Notes on an antibody against a molybdenum-pterin-binding protein

Our target is a molybdenum-pterin-binding protein from an unclassified Eggerthella.
Target sequence: MSARNQIEGAVVAVKDGAVNSHVTIEDESGVRISGSITNEAIEQLGLKEGGKAAAIIKSTNVMVTVG
The starting binder is an antibody Fv. HC is its heavy chain, LC its light chain, and each is numbered sequentially.
Starting design, HC and LC: VH: QVQLVQSGAEVKKPGSSVKVSCKASGGSFRHDEIGWVRQAPGQGLEWVGSVYTINGNPNYARKFQGRVTITADKSSNIAYMELTSLRFEDTAVYYCARINQVVKLSDDGHTTSYMDVWGQGTTVTVSS VL: QSALTQPPSASGSPGQSVTISCTGTYNDDGGRNYVSWYQQHAGKVPKLMIFEDSKRASGVPDRFSGSKSGNTASLTVSGLQAEDEADYYCSSYNVRESTQVFGGGTKLTVL

Structure prediction before any mutation:
């Protein structure tokens, strides 16, 4: 079983592509996370600029550093 | 804790307009969606529409398209619903509510949407 | 487009359990959207009870539970108390129309 991390933010940009769109969300601290999602998923999920979305990140894709 | 405080009751004539306000108290509207739900006497809840406060983009129920305008002013933390060309059947209590909506961005994602904070309601009576 | 159907009434005696159903009338992608439940006492504002099918809102007693199977969501109230007498509404979000949809409401009477 893979663990998942969620980061919630407001959708501040959606840049359309042919099959995928590039989506940027911004949390309340101003941190931005961008990712790619299929146009089909955007339509099925009802993603809209100004709405709230959560990025789902597998734990294995998260790296922790010590400064 | 955010509270939503609405403007007072209104009595209006058919053909006129009403503008109801909804003010956030104990917080701000930065990344919120504010929705409007009405309830005619003795009837159930009916969705009117909403606005995303970050960019002012509205969503309107089809029944109200062309007659409703929903706006938000981030600096004052007030959302507004204006309904024009009032009819007798527009007599209702109008509630504002904060919508907690989240789109989970994944191939097996889903969208959660619910109203977690409600205003006290504004009675609008349309009478000759 | 999608409609949510609730029984117009339900009843039970104190201490009993009652289940209120909420069924979609069109297969709008088969119940993939979450359901929420609202309680409204006479003359009062609605209050969120259940969200995301089965999660209780803050301060809601655990005798309120929600579930969903297929196109039917259920609100179960166990250990009925007099203060549970109210109207109950289910709601879901119609993604295609970007609208909230409410059921017609169920009047729960505690006998």
């Amino acid at each position: 079983m893979s663990a998942r991390n969620q980061i919630e933010g407001a959708v501040v940009a959606v840049k359309d592509g042919a099959v995928n769109s590039h989506v940027t969300i911004e949390d309340e601290s101003g941190v931005r996370i961008s990712g790619s999602i299929t146009n089909e998923a955007i339509e099925q999920l009802g993603l809209k600029e100004g709405g709230k979305a959560a990025a789902i990140i597998k734990s294995t894709n998260v790296m922790v550093t010590v400064g | 804790q955010v509270q939503l405080v609405q403007s007072g009751a209104e009595v209006k004539k058919p053909g006129s307009s009403v503008k109801v306000s909804c003010k956030a108290s104990g917080g701000s509207f930065r990344h919120d969606e504010i929705g409007w739900v009405r309830q005619a006497p003795g009837q159930g809840l009916e969705w009117v529409g909403s606005v995303y406060t970050i960019n002012g983009n509205p969503n309107y129920a089809r029944k109200f398209q062309g007659r409703v305008t929903i706006t938000a002013d981030k600096s004052s933390n007030i959302a507004y619903m204006e309904l024009t060309s009032l009819r007798f059947e527009d007599t209702a209590v109008y509630y504002c509510a904060r919508i907690n909506q989240v789109v989970k961005l994944s191939d097996d994602g889903h969208t959660t949407s619910y109203m977690d904070v409600w205003g006290q309601g504004t009675t609008v009576t349309v009478s000759s | 487009q999608s409609a949510l159907t609730q029984p117009p009434s339900a009843s039970g005696s104190p201490g009993q359990s009652v289940t209120i159903s909420c069924t979609g009338t069109y297969n709008d992608d088969g119940g993939r959207n979450y359901v929420s439940w609202y309680q409204q006492h006479a003359g009062k504002v609605p209050k969120l009870m259940i969200f995301e099918d089965s999660k209780r809102a803050s301060g809601v007693p655990d005798r309120f539970s929600g579930s969903k199977s297929g196109n039917t969501a259920s609100l179960t109230v166990s250990g009925l108390q007099a203060e549970d007498e109210a109207d109950y509404y289910c709601s879901s979000y119609n993604v295609r129309e970007s609208t909230q949809v409410f059921g017609g409401g169920t009047k729960l009477t505690v006998l």
Everything that follows, structures and binding effects alike, is inferred by computation, not observed at the bench.

1. We begin with two HC edits, Y52D in CDR-H2 and Q101M in CDR-H3. Tyr52 lies against target Lys48, Gly50 and Gly51, while Gln101 only grazes target Lys52. What Y52D with Q101M produces, where the target is concerned, is weaker predicted binding. The model offers no dependable placement for either new side chain. A likely factor is that Asp is too small to replace the aromatic surface Tyr lays over the glycines. The starting design stays the current lead.

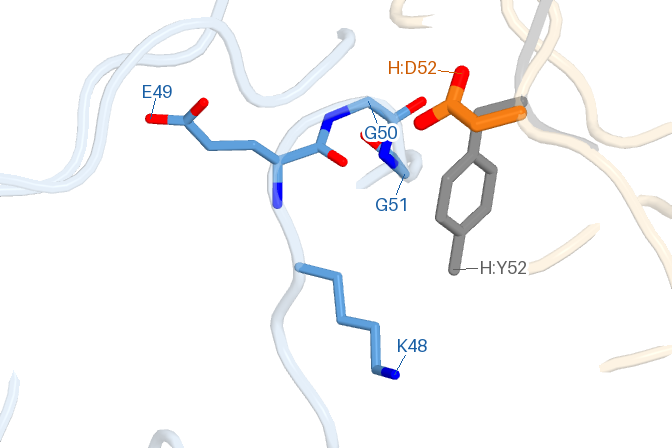
Close-up of HC Y52D laid onto the earlier design's pose, with the old side chain in gray, the new one in orange and target Lys48, Glu49, Gly50 and Gly51 in blue. Throughout, dashed lines are the polar contacts of just the one model drawn; a bond that most other predictions lack is treated as absent in the text.

2. Next come three HC edits: R30F in CDR-H1, N55Y in CDR-H2 and S106L in CDR-H3. Arg30 just reaches target Glu28, the Asn55 side chain hydrogen-bonds to the backbone of target Glu49, and Ser106 sits against target Ile56. If we introduce all three, what we should see is looser binding, by prediction. The new contacts can't be read with confidence. Losing the Asn amide may contribute, since Tyr is a much bulkier group with different polarity. The current lead doesn't change.

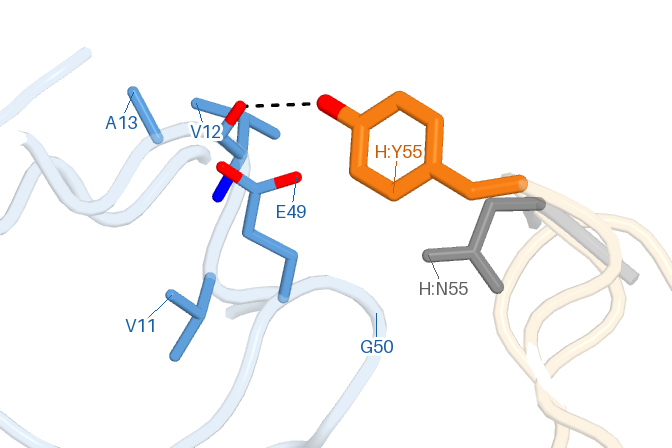
Close-up of HC N55Y, with target Val11, Val12, Ala13, Glu49 and Gly50 drawn.

3. Now HC R30Y in CDR-H1 and HC D108T in CDR-H3. Arg30 again has only its slight touch on target Glu28; Asp108 forms a salt bridge with target Arg4. Variant R30Y + D108T -> predicted affinity parity, near enough. The modelled pose is too uncertain to show what Tyr30 and Thr108 touch. Thr can't keep the salt bridge, so perhaps that charge pair adds little overall, or the other edit offsets its loss. A tie doesn't displace the current lead.

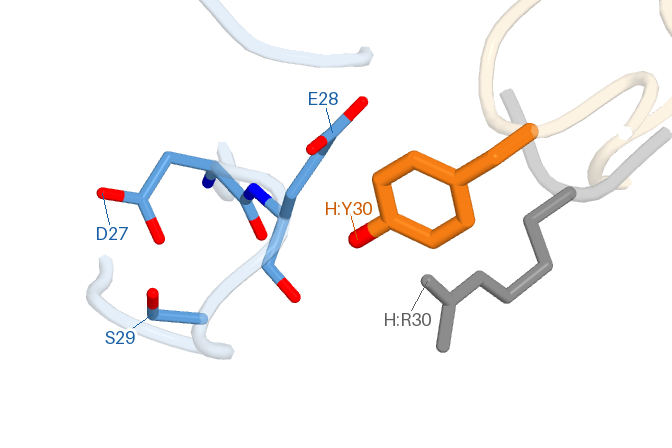
Close-up of HC R30Y, with target Asp27, Glu28 and Ser29 drawn.

4. We stay in CDR-H3 for HC V103F and HC S106G. Val103 packs against target Leu45, Leu47 and Ala53, and its backbone pairs with target Lys52 and Ala54. Ser106 rests on target Ile56. Logged V103F with S106G. Predicted affinity for the target: improved, by a large margin. Phe103 keeps the backbone pairing and now covers Val11, Gly46, Leu47, Gly51 and Ala53 of the target, while Gly106 has no lasting contact. The larger aromatic side chain probably buries more apolar surface, though the two edits aren't separated. Both carry forward in the new current lead.

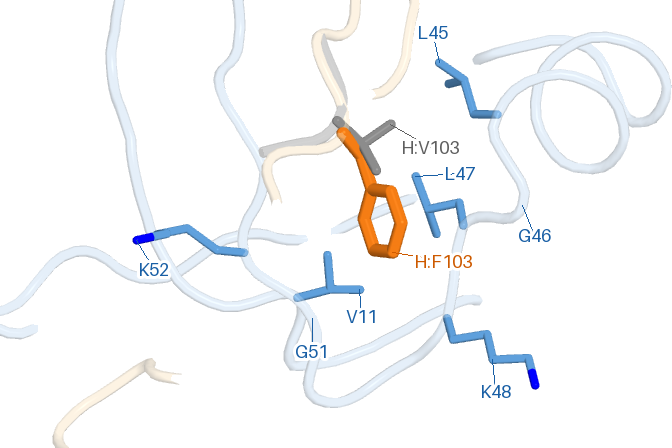
Close-up of HC V103F, with target Val11, Leu45, Gly46, Leu47, Lys48, Gly51 and Lys52 drawn.

5. On that lead we try HC Q101G in CDR-H3 and LC Y93W in CDR-L3. Gln101 skims target Lys52, and Tyr93 has no stable target contact. If Q101G and Y93W go ahead, the current lead is expected to remain the better binder of the target. Gly101 still skims Lys52, Trp93 just reaches target Leu45 and Gly46, and LC Val95 gains packing on target Gln44. HC His31, though, lets go of target Ala10. These contacts don't settle why the variant falls behind, and neither edit can be blamed alone. Both are dropped.

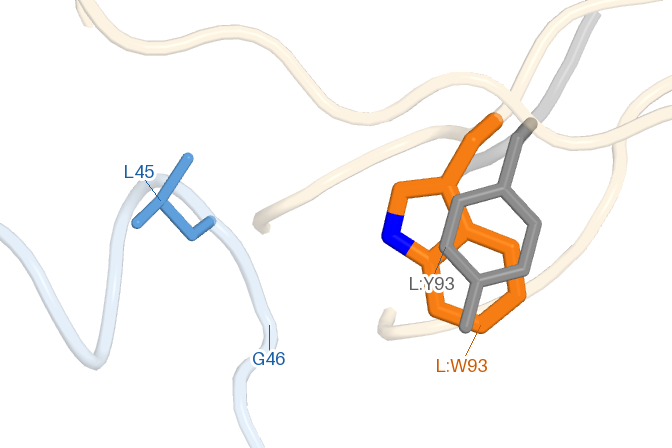
Close-up of LC Y93W, with target Leu45 and Gly46 drawn.

6. Three edits arrive together: HC N57T in CDR-H2, HC G109P in CDR-H3 and LC S98Q in CDR-L3. The Asn57 side chain hydrogen-bonds to the backbone of target Glu49, Gly109 barely meets target Leu45, and Ser98 hydrogen-bonds to target Lys48. Predicted binding to the target after N57T, G109P and S98Q: improved, tentatively. Thr57 now lies on Lys48, Pro109 packs on target Ala41 and Leu45, and the Gln98 side chain bonds to the backbone of target Gly46. Pro plausibly helps by offering more apolar surface than Gly, but the credit is shared. All three join the current lead.

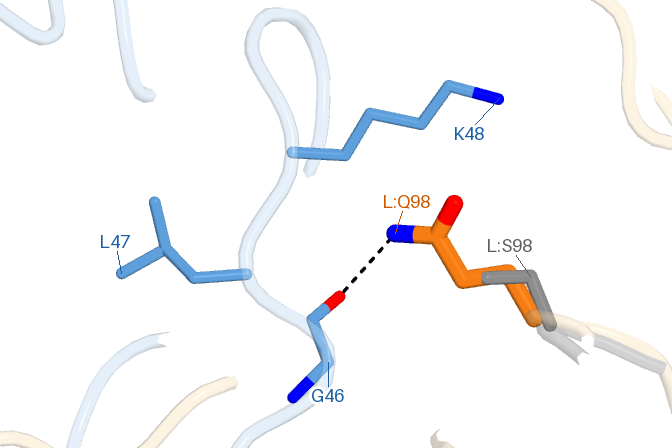
Close-up of LC S98Q, with target Gly46, Leu47 and Lys48 drawn.

7. We take HC V102I in CDR-H3, LC G31Y in CDR-L1 and, again, LC Y93W in CDR-L3. Val102 packs on target Ala53 and Ala54, Gly31 touches nothing consistently, and Tyr93 brushes target Leu45 and Gly46. What V102I, G31Y and Y93W produce, where the target is concerned, is tighter predicted binding. Ile102 reaches target Glu8, Lys52 and Ala53; Tyr31 packs on Glu40, Ala41 and Gln44; Trp93 covers Gly46 and hydrogen-bonds to the backbone of Gln44. Larger side chains likely fill more of the interface, although LC Asp29 now sits near target Glu40, an unfavorable pairing of like charges. The trio enters the current lead.

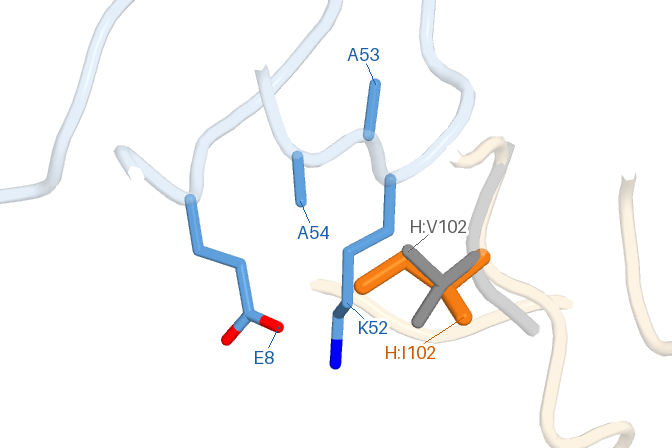
Close-up of HC V102I, with target Glu8, Lys52, Ala53 and Ala54 drawn.

8. Two of those positions go back, with one addition: HC I102V, LC W93Y and HC Y52M. Tyr52 currently packs on target Gly50 and Gly51; Ile102 and Trp93 hold the contacts just described. If we introduce this set, what we should see is much looser binding, by prediction. Met52 covers Lys48 and Gly50, Val102 meets Lys52, Ala53 and Ala54, and Tyr93 only grazes Lys48. New polar contacts to Lys52 appear, from HC Asp32 and HC Asn100, yet they don't rescue the variant. Lost aromatic surface at 52 and 93 is a reasonable suspect. The current lead keeps Tyr52, Ile102 and Trp93.

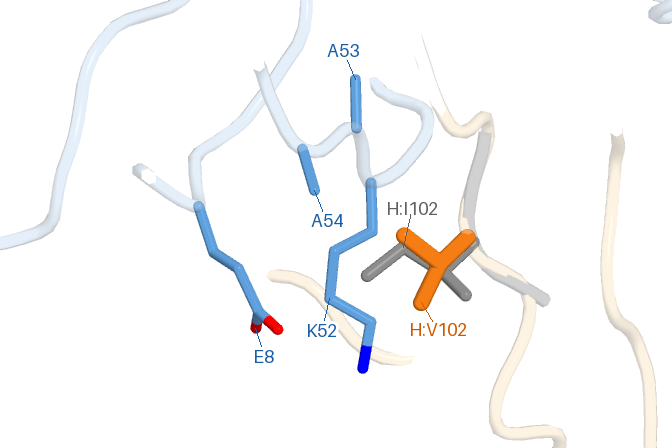
Close-up of HC I102V, with target Glu8, Lys52, Ala53 and Ala54 drawn.

9. Back to CDR-H3, with HC G106S and HC H110Y. Gly106 lightly touches target Ile56, and His110 does the same to target Leu45. Variant G106S + H110Y -> predicted affinity loss, and a large one. Ser106 packs on Ile56, Tyr110 brushes Leu45 and Ile56, and HC Asp32 gains a salt bridge with Lys52. Meanwhile HC Thr57 loses its hydrogen bond to the backbone of Glu49, and HC Phe103 leaves Gly51. The contact changes are mixed and don't account for so big a drop. The current lead stands.

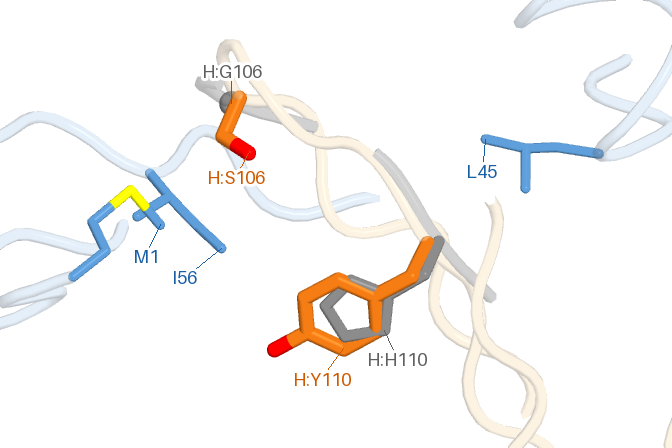
Close-up of HC G106S and HC H110Y, with target Met1, Leu45 and Ile56 drawn.

10. Here are HC H31T in CDR-H1 and HC D107E in CDR-H3. His31 packs on target Ala10 and Lys52, and its side chain hydrogen-bonds to the backbone of target Gly50; Asp107 forms a salt bridge with target Lys58. Logged H31T with D107E. Predicted affinity for the target: much worsened. Neither replacement has a position we can trust. Thr lacks the aromatic ring of His, and Glu keeps the charge but is longer, so either change could disturb a close fit. The current lead is untouched.

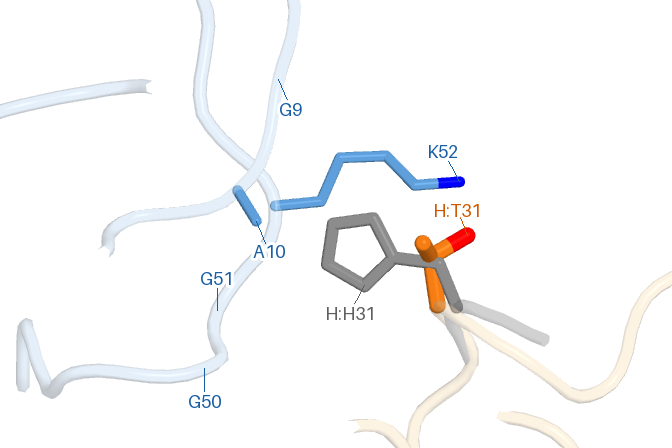
Close-up of HC H31T laid onto the earlier design's pose, with target Gly9, Ala10, Gly50, Gly51 and Lys52 drawn.

11. The next set is HC N55A in CDR-H2, HC L105V in CDR-H3 and LC D28S in CDR-L1. The Asn55 side chain bonds to the backbone of Glu49. Leu105 packs on target Ile37 and Leu47, with backbone pairing to Ala54 and Ile56, and Asp28 scarcely meets Gln44. If these edits go ahead, the current lead is expected to be by far the better binder of the target. The model leaves the new contacts unresolved. Ala can't make the Asn side chain's hydrogen bond, and Val is shorter than Leu; both losses may matter. We carry nothing forward.

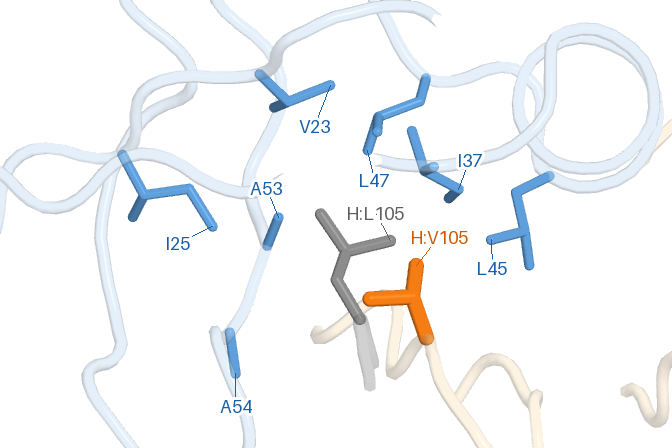
Close-up of HC L105V, with target Val23, Ile25, Ile37, Leu45, Leu47, Ala53 and Ala54 drawn.

12. Consider HC N59S in CDR-H2 and LC Q98E in CDR-L3. Asn59 only just touches target Lys48, while the Gln98 side chain hydrogen-bonds to the backbone of target Glu43. Predicted binding to the target after N59S and Q98E: sharply reduced, tentatively. No reliable new arrangement emerges. Glu98 would bring a negative charge close to the acidic Glu43, a plausible source of repulsion. Gln98 and Asn59 remain in the current lead.

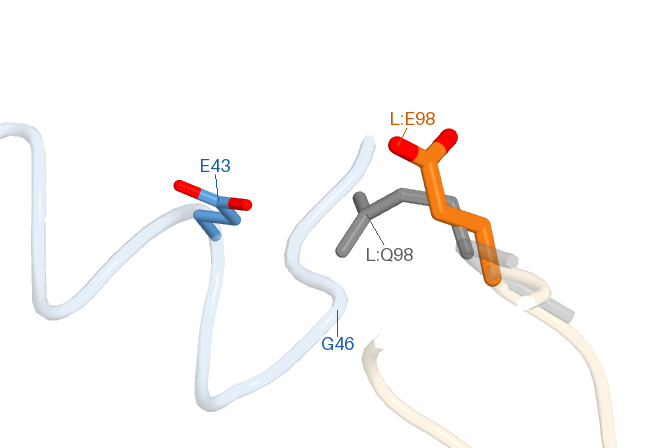
Close-up of LC Q98E, with target Glu43 and Gly46 drawn.

13. Two Leu edits enter CDR-H3: HC F103L and HC P109L. Phe103 packs on target Leu45, Gly46, Leu47, Gly51 and Ala53, with backbone pairing to Lys52 and Ala54. Pro109 makes light contact with Ile37 and Leu45. What F103L with P109L produces, where the target is concerned, is far weaker predicted binding. The resulting pose is not clear enough to interpret. Leu is apolar too, but it lacks the flat aromatic ring of Phe, which may be what this patch favors. The current lead holds.

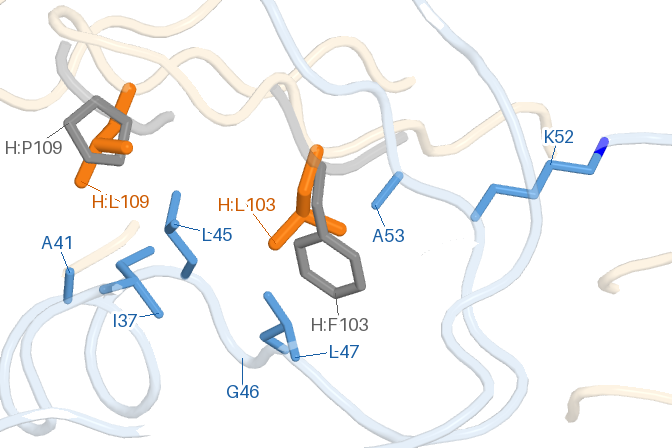
Close-up of HC F103L and HC P109L, with target Ile37, Ala41, Leu45, Gly46, Leu47, Lys52 and Ala53 drawn.

14. In CDR-L1 we make LC G30R and LC R32G. Neither Gly30 nor Arg32 has a stable contact with the target, and Asp29 between them still sits near Glu40. If we introduce G30R and R32G, what we should see is tighter binding, by prediction. Arg30 forms a salt bridge with target Glu40, Gly32 touches nothing consistently, and the close approach of Asp29 to Glu40 disappears. Placing a positive charge beside an acidic residue is the likely benefit. Both edits pass into the current lead.

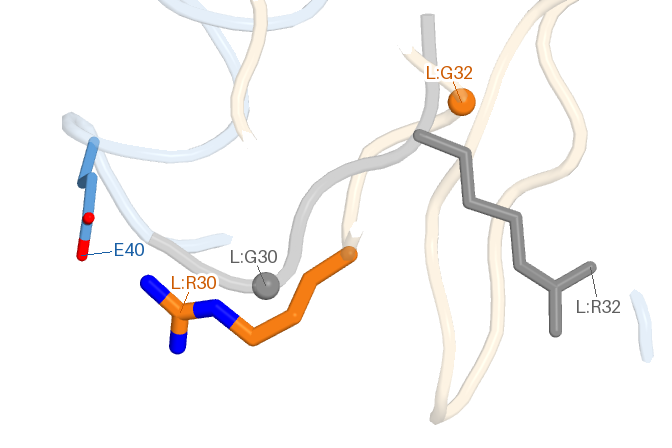
Close-up of LC G30R and LC R32G, with target Glu40 drawn.

15. Finally, HC G106N in CDR-H3 and LC Y31H in CDR-L1. Gly106 has a faint contact with target Ile56; Tyr31 packs on Ala41, Gln44 and Leu45. Variant G106N + Y31H -> predicted affinity loss, again a large one. Where Asn106 and His31 would settle is unclear. His has a smaller, more polar ring than Tyr, so it may cover this patch less well, but Asn106 could equally be responsible. The variant is set aside.

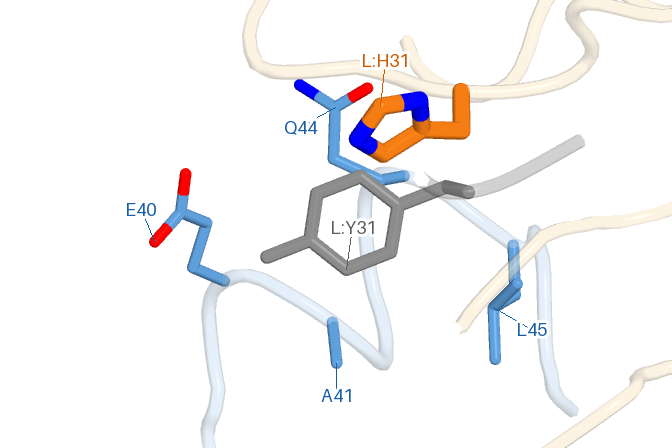
Close-up of LC Y31H laid onto the earlier design's pose, with target Glu40, Ala41, Gln44 and Leu45 drawn.

The overall best is therefore the variant with G30R and R32G, built on all the edits carried forward before it. It is predicted to bind far better than the starting design.
Final design, HC and LC: VH: QVQLVQSGAEVKKPGSSVKVSCKASGGSFRHDEIGWVRQAPGQGLEWVGSVYTINGTPNYARKFQGRVTITADKSSNIAYMELTSLRFEDTAVYYCARINQIFKLGDDPHTTSYMDVWGQGTTVTVSS VL: QSALTQPPSASGSPGQSVTISCTGTYNDDRYGNYVSWYQQHAGKVPKLMIFEDSKRASGVPDRFSGSKSGNTASLTVSGLQAEDEADYYCSSWNVREQTQVFGGGTKLTVL

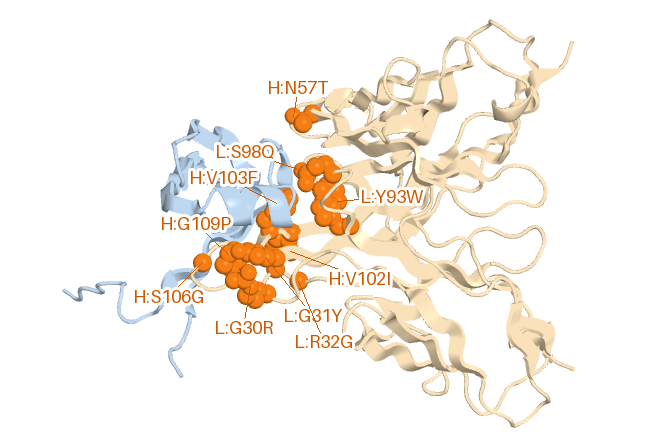
The whole final complex, with the target in pale blue, the binder in pale orange and the side chains that differ from the start shown as orange spheres.

So what does this target want from a binder? The predictions favor a CDR-H3 that pairs with the target's Lys52 to Ile56 strand through its backbone and fills the neighboring apolar surface with its side chains. HC position 103 favors Phe over Val or Leu, position 102 seems to suit Ile, and position 105 seems to need the full length of Leu. Gly looks best at 106, where Ser, Leu and Asn all appear in weaker variants, though always beside other edits.

In CDR-H2, keep an aromatic Tyr at 52 and the Asn at 55, whose side chain reaches the backbone of Glu49. On the light chain, Tyr31 and Trp93 offer broad aromatic surface around Ala41 to Gly46. Trp93 appears in one weaker variant as well as in the lead, so its value may depend on its surroundings. Near the acidic Glu40 and Glu43, the predictions favor Arg at LC 30 and neutral Gln at LC 98.

What to avoid, then, is added negative charge beside those acids, shortened side chains at the packed positions, and the assumption that a new contact means a better binder. Most edits came in groups, so these are leanings to test one position at a time.